# Side-chain swaps in a minibinder against a universal stress protein

The binder covers a surface of a Pseudomonadota universal stress protein formed by a loop rich in aromatic and aliphatic residues, the helix that follows it, and a neighbouring acidic patch.

Target sequence: MIKTFIVGYDGTKPSERALEFASKAAKGRGAAVLVVHVLEWSPYSFLTMEEIAERHKLREKEVIRARAVVDPVCERLRTDGLSVSSEVRYGDPAEIMCEIAGKYPDSIIVVGRKGTSNLASRFMGTLGISLIQASPVPVTVVP

Starting 90-residue minibinder: SEAEDYFAFALGMLGYYLRQYQRRNAAAEDSGKGLEKTKKKLRKMLAQLRKTLAQLRAAFRGVKGNKPKEIREMFDKLEADSAALEKALQ

In silico complex, binder last:
Amino acid sequence: MIKTFIVGYDGTKPSERALEFASKAAKGRGAAVLVVHVLEWSPYSFLTMEEIAERHKLREKEVIRARAVVDPVCERLRTDGLSVSSEVRYGDPAEIMCEIAGKYPDSIIVVGRKGTSNLASRFMGTLGISLIQASPVPVTVVP
Amino acid sequence: SEAEDYFAFALGMLGYYLRQYQRRNAAAEDSGKGLEKTKKKLRKMLAQLRKTLAQLRAAFRGVKGNKPKEIREMFDKLEADSAALEKALQ
Repeated sequence: MIKTFIVGYDGTKPSERALEFASKAAKGRGAAVLVVHVLEWSPYSFLTMEEIAERHKLREKEVIRARAVVDPVCERLRTDGLSVSSEVRYGDPAEIMCEIAGKYPDSIIVVGRKGTSNLASRFMGTLGISLIQASPVPVTVVP
Repeated sequence: SEAEDYFAFALGMLGYYLRQYQRRNAAAEDSGKGLEKTKKKLRKMLAQLRKTLAQLRAAFRGVKGNKPKEIREMFDKLEADSAALEKALQ
């Protein structure tokens, strides 16, 4: 029995489609929705004290912007009668999503698919591939 | 506190990159392809991470007042994990 839909959300059209799918499915089952927004670190960095201090100064603004994306959709879903919570996390999206899913054994991860062309359909996004390989729970990729 | 938030952020960031270095080393050991080149790059990046970890710990010692157990534990874990990777890269 799926009790929680864990949705990767960043305000882009693919993530909106994922959220819409998960919301409808959760409502039909009386399940909860957990909206997850991941603020990703640069993959290439010399981690000097100066760089860390600069990133820390920007941290509050980044979280405020993330909340401005996430909080309105959570309020809308609650108005629709859904049980909704959210997390804003720093890290690797797939790593964070899998970590969260490990705490919700009766959950499913829902993410959107980037790009839609016949050629692009042969290339999964990095997030989708990582989730398929690592997720402790089912994963739905919404076109 | 602001100091606690800063050190938690900084140590979280170092932890993230240390896990990335661990994954790159594991992948290189499994494939065997370009292992020495990968280890050479990882030694350089890890040396910088360990230098910064030491600088952060020195700054943390200078913080007046109570020093949270949780932050000390994060330092201890990162020191242990980074030292283990350093040994594995030799």

Binder helix 1 lies across target W41, reaching H56 at one end and E95 at the other, while helix 2 meets target L47 and M49. Nothing here is measured in a laboratory: both the structures and the effects of the swaps are computed. Each round alters the working design, the best variant so far, and is compared with it.

## Along helix 1

Round 1. Carrying Y6V, the binder is predicted to attach about as firmly as the start, which remains the working design. Binder Y6 rests against target I52 and H56, whereas valine reaches only H56. Binder L14 picks up I52, which may offset the loss.

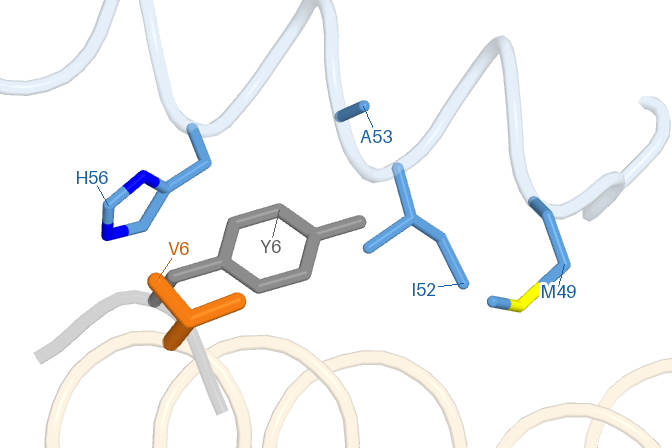
Binder swap Y6V beside target M49, I52, A53 and H56, with the old side chain gray, the new one orange and target residues blue. In every panel, a dashed line is a polar contact in that particular model; the text follows the consensus of the predictions, so the two can differ.

Round 2 evaluates Q20N, and predicted binding is about as strong as before. Neither amide has a steady partner on the target, so shortening the side chain probably removes little. Binder M13 and L14 gain contact with target I52 without evident benefit, and the swap is not kept.

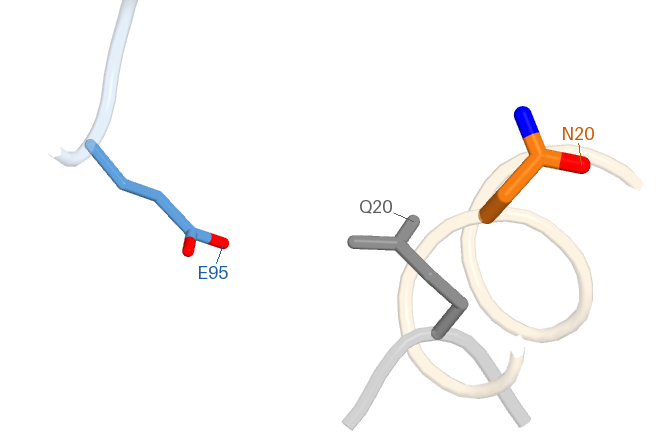
Binder swap Q20N with target E95.

Round 3. Computationally, D5L/Y6I/Y16E compares very unfavorably with the working design. Beforehand, binder D5 grazes target H56, Y6 meets I52 and H56, and Y16 covers W41, G91 and D92. The variant cannot be placed reliably, so its contacts are unknown. Replacing a ring with a carboxylate near acidic D92 is a plausible cost, though the swaps are not separated.

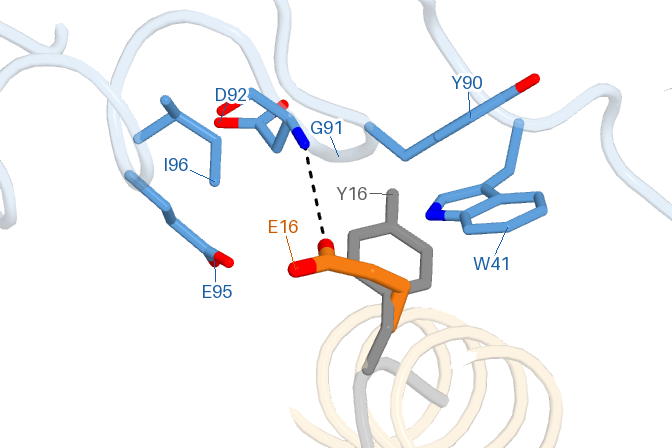
Binder swap Y16E among target residues including W41, G91, D92 and E95.

## Around target W41 and L47

Round 4. With L49P/K67R, the binder is expected to attach more firmly, and this becomes the working design. In helix 2, L49 only brushes target L47, while proline settles against it. Binder M13 and L14 also gain target I52, and Q48 gains T48. Binder loop position 67 has no steady target contact with either side chain. Proline usually strains a helix, and the gain cannot be assigned to either swap alone.

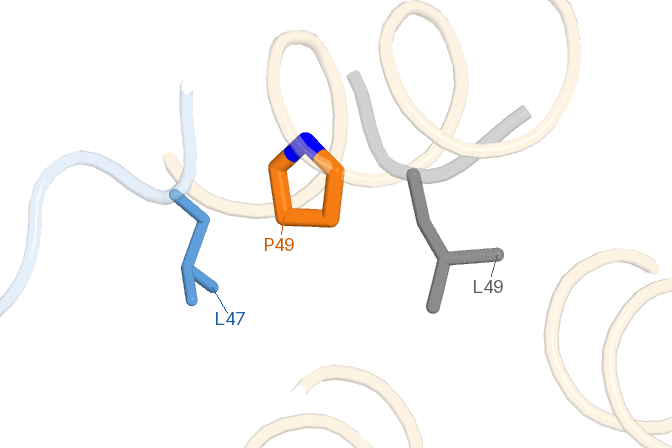
Binder swap L49P beside target L47.

Round 5 tests F9Q/Y16N, which is predicted to bind far more weakly. Binder F9 sits among target W41, R55, H56, R59 and Y90; glutamine hydrogen-bonds to H56 and still meets R59 but loses the rest. Binder N16 retains only W41, giving up G91, D92 and the hydrogen bond that Y16 makes to E40 in the working design. Small amides appear to be poor replacements for broad rings on this surface.

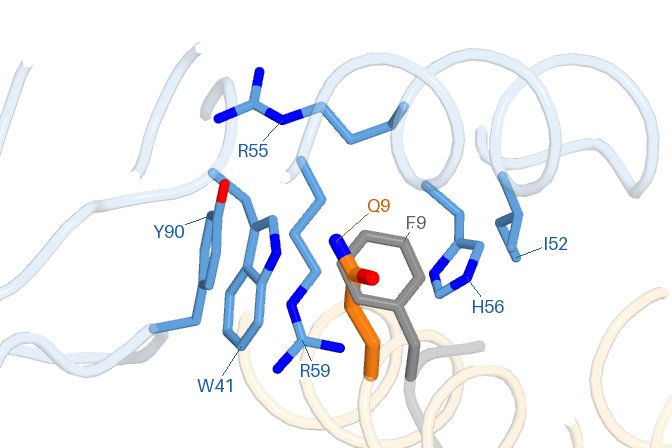
Binder swap F9Q among target W41, I52, R55, H56, R59 and Y90.

Round 6. In the computed comparison, G12Q/D30A/P49L binds better than the working design and replaces it. Binder G12 scarcely reaches target W41, whereas glutamine lies against it and hydrogen-bonds to the backbone of Y90. Binder position 30 has no steady contact before or after, the restored L49 meets target L47, and Q48 loses T48. Filling the space beside W41 is the likeliest benefit, although Q12 is not tested alone.

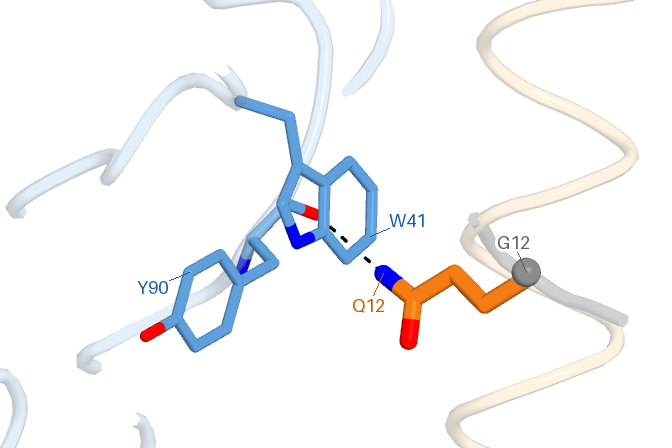
Binder swap G12Q beside target W41 and Y90.

Round 7. Carrying Y6E/Y17T/Q55M, the binder is predicted to hold far less firmly. Binder Y17 spans target W41, S42, S45 and L47 and hydrogen-bonds to the S42 backbone; threonine keeps only L47. Binder E6 loses target I52, M55 preserves the contact with M49, and the bond from Q12 to target Y90 disappears. New loop contacts from binder Y21 and K44 apparently cannot make up for these losses.

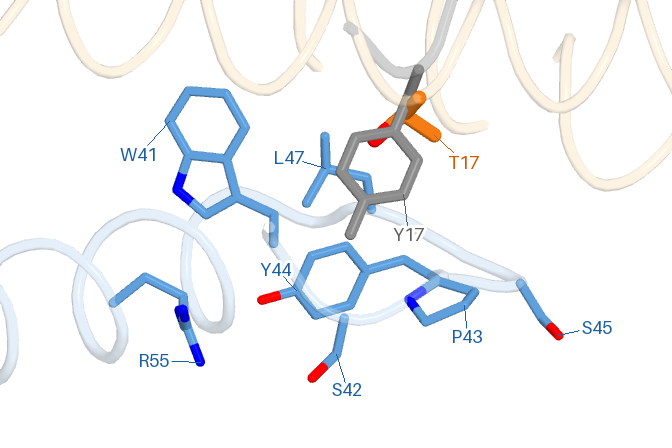
Binder swap Y17T with target residues including W41, S42, S45 and L47.

Round 8 evaluates L49F, whose modelled binding roughly matches that of the working design, so leucine stays. Leucine rests on target L47, while the larger phenylalanine only skims it. This contact therefore seems to contribute little.

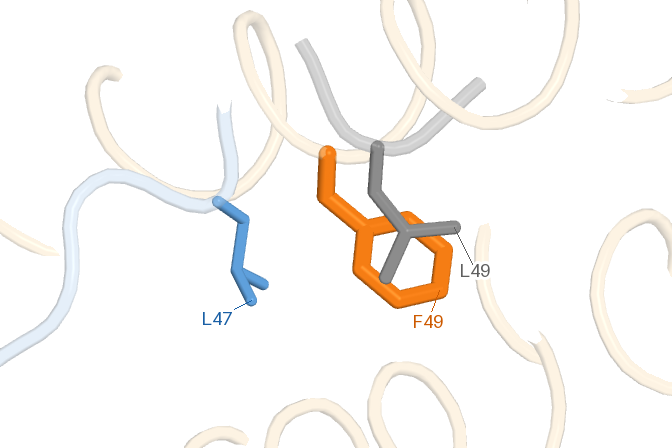
Binder swap L49F beside target L47.

Round 9. Computationally, Y17W/Q20E binds less well than the working design. Tryptophan still covers target S42, S45 and L47 and adds P43, but lacks tyrosine's contact with W41 and its bond to the S42 backbone. Binder Q12 also loses its bond to target Y90. At binder position 20, a faint contact with target D92 vanishes, possibly through charge repulsion. Either swap could be responsible.

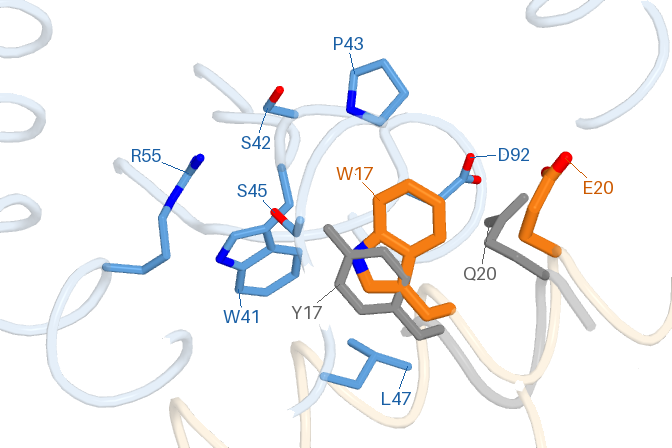
Binder swaps Y17W/Q20E with target residues including W41, S42, P43, L47 and D92.

## Helix 2 and the acidic patch

Round 10. With Y16Q/R23M/T52I, attachment is expected to be much weaker. Binder Q16 keeps target W41 but loses E40, G91 and D92, and neutral M23 cannot form the salt bridge that R23 makes with target E95. On helix 2, I52 touches target L47, T48 and M49 but lacks the threonine's hydrogen bond to the L47 backbone. Each swap removes a polar interaction, so the cost may be shared.

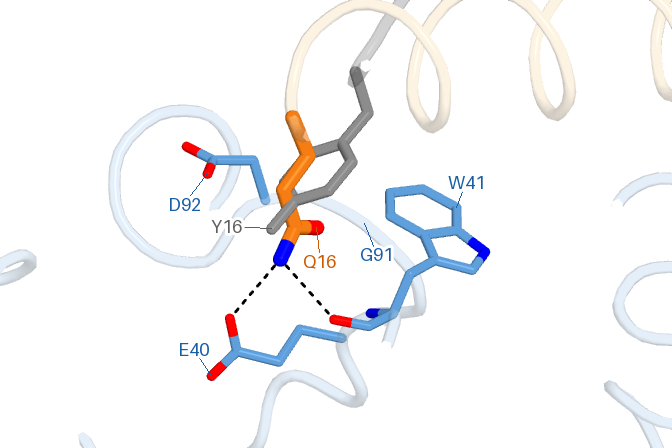
Binder swap Y16Q beside target E40, W41, G91 and D92.

Round 11 tests T52W alone, and predicted binding is far weaker. Tryptophan still meets target M49, but the hydrogen bond to the L47 backbone is gone. Binder M13 also loses target L47, and Q55 loses M49. The position appears to suit a small hydroxyl-bearing residue that can approach the target backbone without displacing its neighbours.

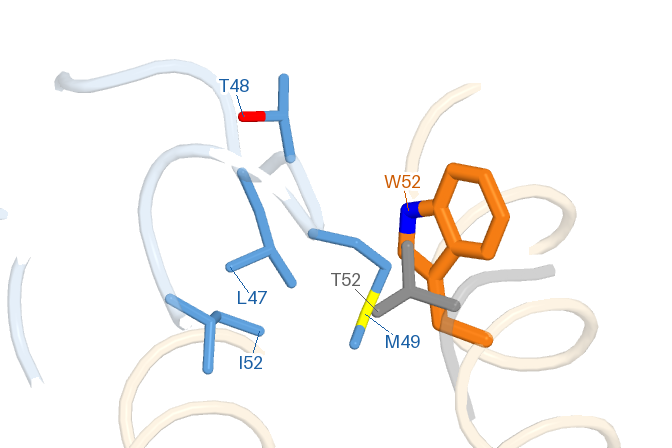
Binder swap T52W with target L47, T48, M49 and I52.

Round 12. The computed binding of L49H/L56F compares unfavorably with that of the working design. Histidine gives up the leucine's contact with target L47, while F56 keeps target M49 and adds I52. Helix 1 contacts shift too, with binder F9 losing target Y90 and Y17 losing S45. The bulkier residue at 56 may alter how the binder sits, but a cost from the more polar histidine is also possible.

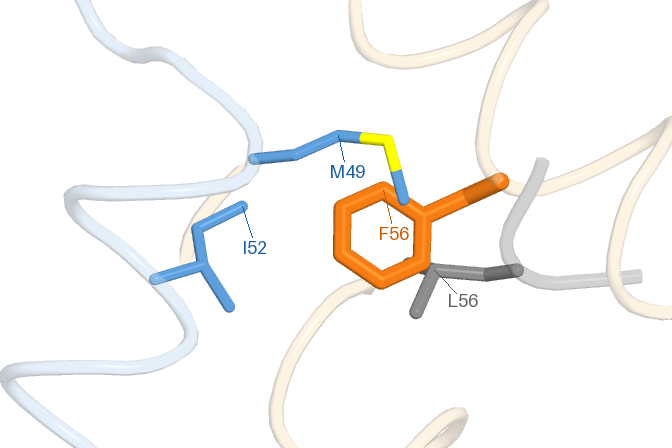
Binder swap L56F beside target M49 and I52.

Round 13. Carrying Q20R, the binder is predicted to attach more firmly, and the swap joins the working design. Glutamine grazes target D92, and arginine only grazes E40 and P43, so direct contacts do not explain the gain. A positive charge near target E40, D92 and E95 may supply longer-range attraction.

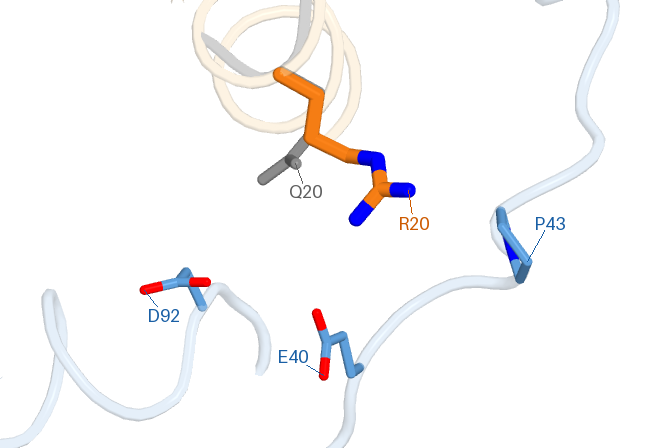
Binder swap Q20R with target E40, P43 and D92.

## The target loop and the helix that follows

Round 14 evaluates Y6L/Y17N/L56W, which is modelled to bind far more weakly. Binder L6 adds target M49 and A53 to the contacts tyrosine had, and W56 adds I52. Binder N17, however, hardly reaches the loop that Y17 covers and makes no bond to the S42 backbone. Extra hydrophobic contact on the target helix does not seem to compensate, and the bulk of W56 may carry its own cost.

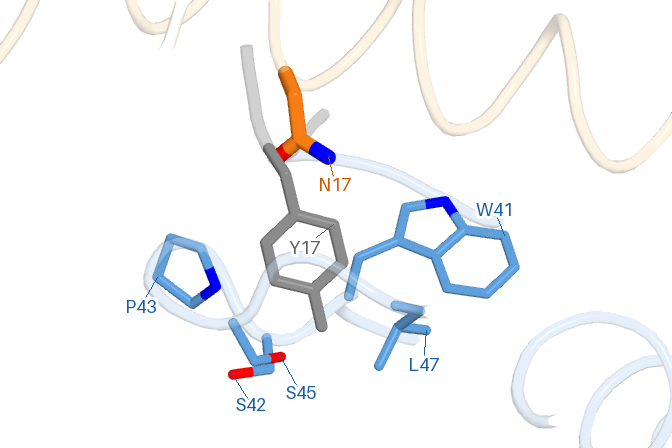
Binder swap Y17N beside target W41, S42, P43, S45 and L47.

Round 15. Computationally, Y17S/R20L falls far short of the working design. Serine makes only glancing contact with target P43 and L47; although it has a hydroxyl, it is probably too short to reach the S42 backbone as tyrosine does. Binder L20 gains firmer contact with P43 but removes the charge introduced in round 13, so both swaps may contribute.

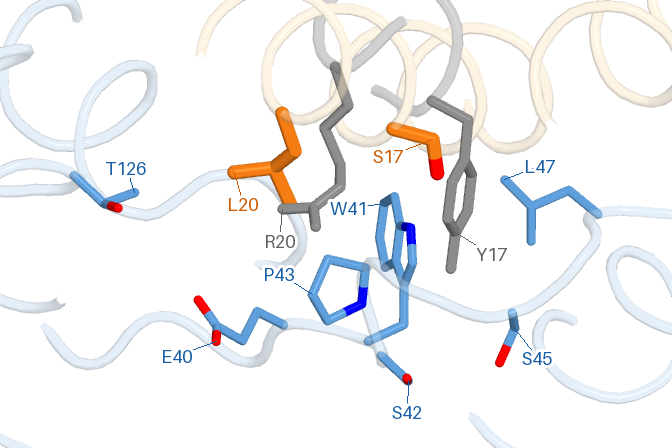
Binder swaps Y17S/R20L with target residues including E40, W41, S42, P43 and L47.

Round 16. With Y6F/M13I/R24E, the binder is expected to hold about equally firmly, and the working design is unchanged. Phenylalanine keeps target I52 and H56, suggesting that the hydroxyl of binder Y6 is dispensable. Binder I13 retains target W41 and R55 while trading L47 for I52, and Y17 gains a hydrogen bond to R55. Binder position 24 has no lasting target contact with either charge.

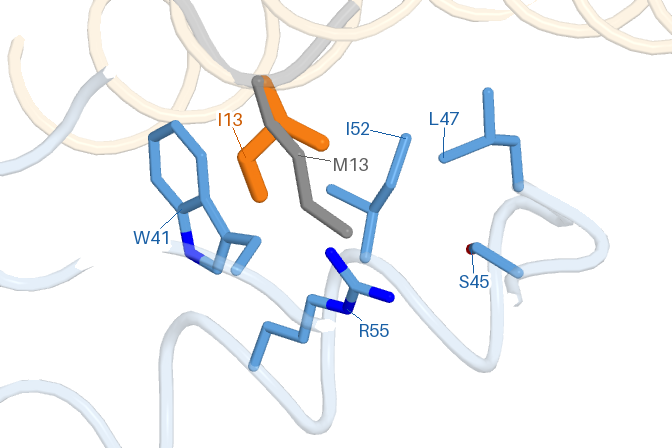
Binder swap M13I among target W41, S45, L47, I52 and R55.

Round 17 tests Y6T/F9Y/Y17V, and predicted binding is much weaker. Binder Y9 keeps all of phenylalanine's partners and adds hydrogen bonds to target W41 and the R55 backbone. Binder T6 loses target I52, and V17 meets Y44 and L47 but gives up W41, S45 and the S42 bond. Since a similar loss at position 6 is tolerated in round 1, position 17 is the likeliest cause; the effect of F9Y alone is unknown.

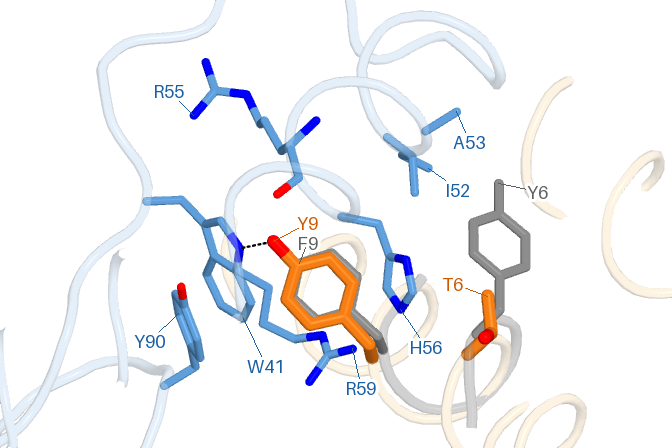
Binder swaps Y6T/F9Y with target residues including W41, I52, R55, H56 and Y90.

Round 18. In the computed comparison, L56K binds far less well than the working design. Leucine lies against target M49, whereas lysine finds no stable partner, and binder T52 also loses M49. This isolated swap suggests that the methionine needs a nonpolar neighbour here, plausibly because burying a charge beside it is costly.

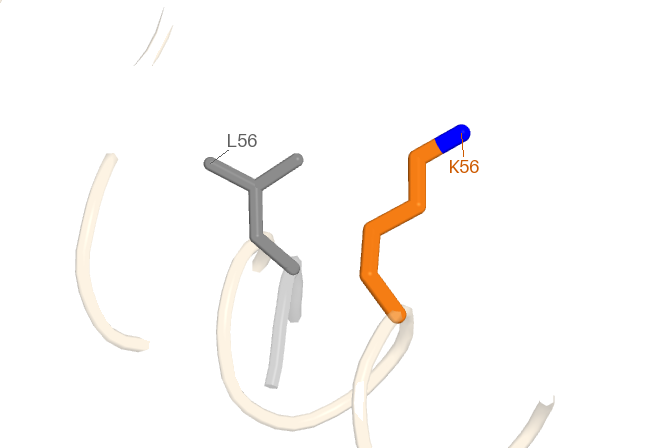
Binder swap L56K, with the old binder laid onto the new pose and no target residue near enough to be drawn.

## The whole interface

The best design overall is that of round 13, which differs from the start by G12Q/Q20R/D30A/K67R. It is predicted to bind far better than the start, and its interface is modelled with confidence.

Final sequence: SEAEDYFAFALQMLGYYLRRYQRRNAAAEASGKGLEKTKKKLRKMLAQLRKTLAQLRAAFRGVKGNRPKEIREMFDKLEADSAALEKALQ

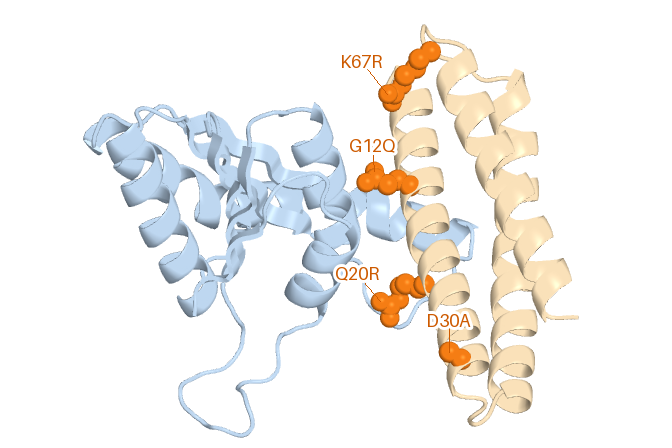
The final complex, with the target pale blue, the binder pale orange and side chains that differ from the start as orange spheres.

On helix 1, the predictions favor aromatic residues around target W41. Binder F9 fills the site lined by target R55, H56, R59 and Y90, Y16 covers G91 and D92 while bonding to E40, and Y17 lies along the loop and bonds to the S42 backbone. Every variant that replaces one of these rings fares worse, although always with other swaps present. Glutamine at binder position 12, reaching the target Y90 backbone, appears useful. So does positive charge toward the acidic patch, where R20 helps on its own and R19 and R23 form salt bridges with target E95.

On helix 2, the predictions favor a small hydrogen-bonding threonine at 52 against the target L47 backbone and a nonpolar leucine at 56 against M49. Binder positions 6, 13 and 49 tolerate some other hydrophobic side chains. The changes to avoid are great bulk at 52, lysine at 56 and, on the evidence of combined swaps, smaller replacements for the rings at 9, 16 and 17 or negative charge facing the acidic patch.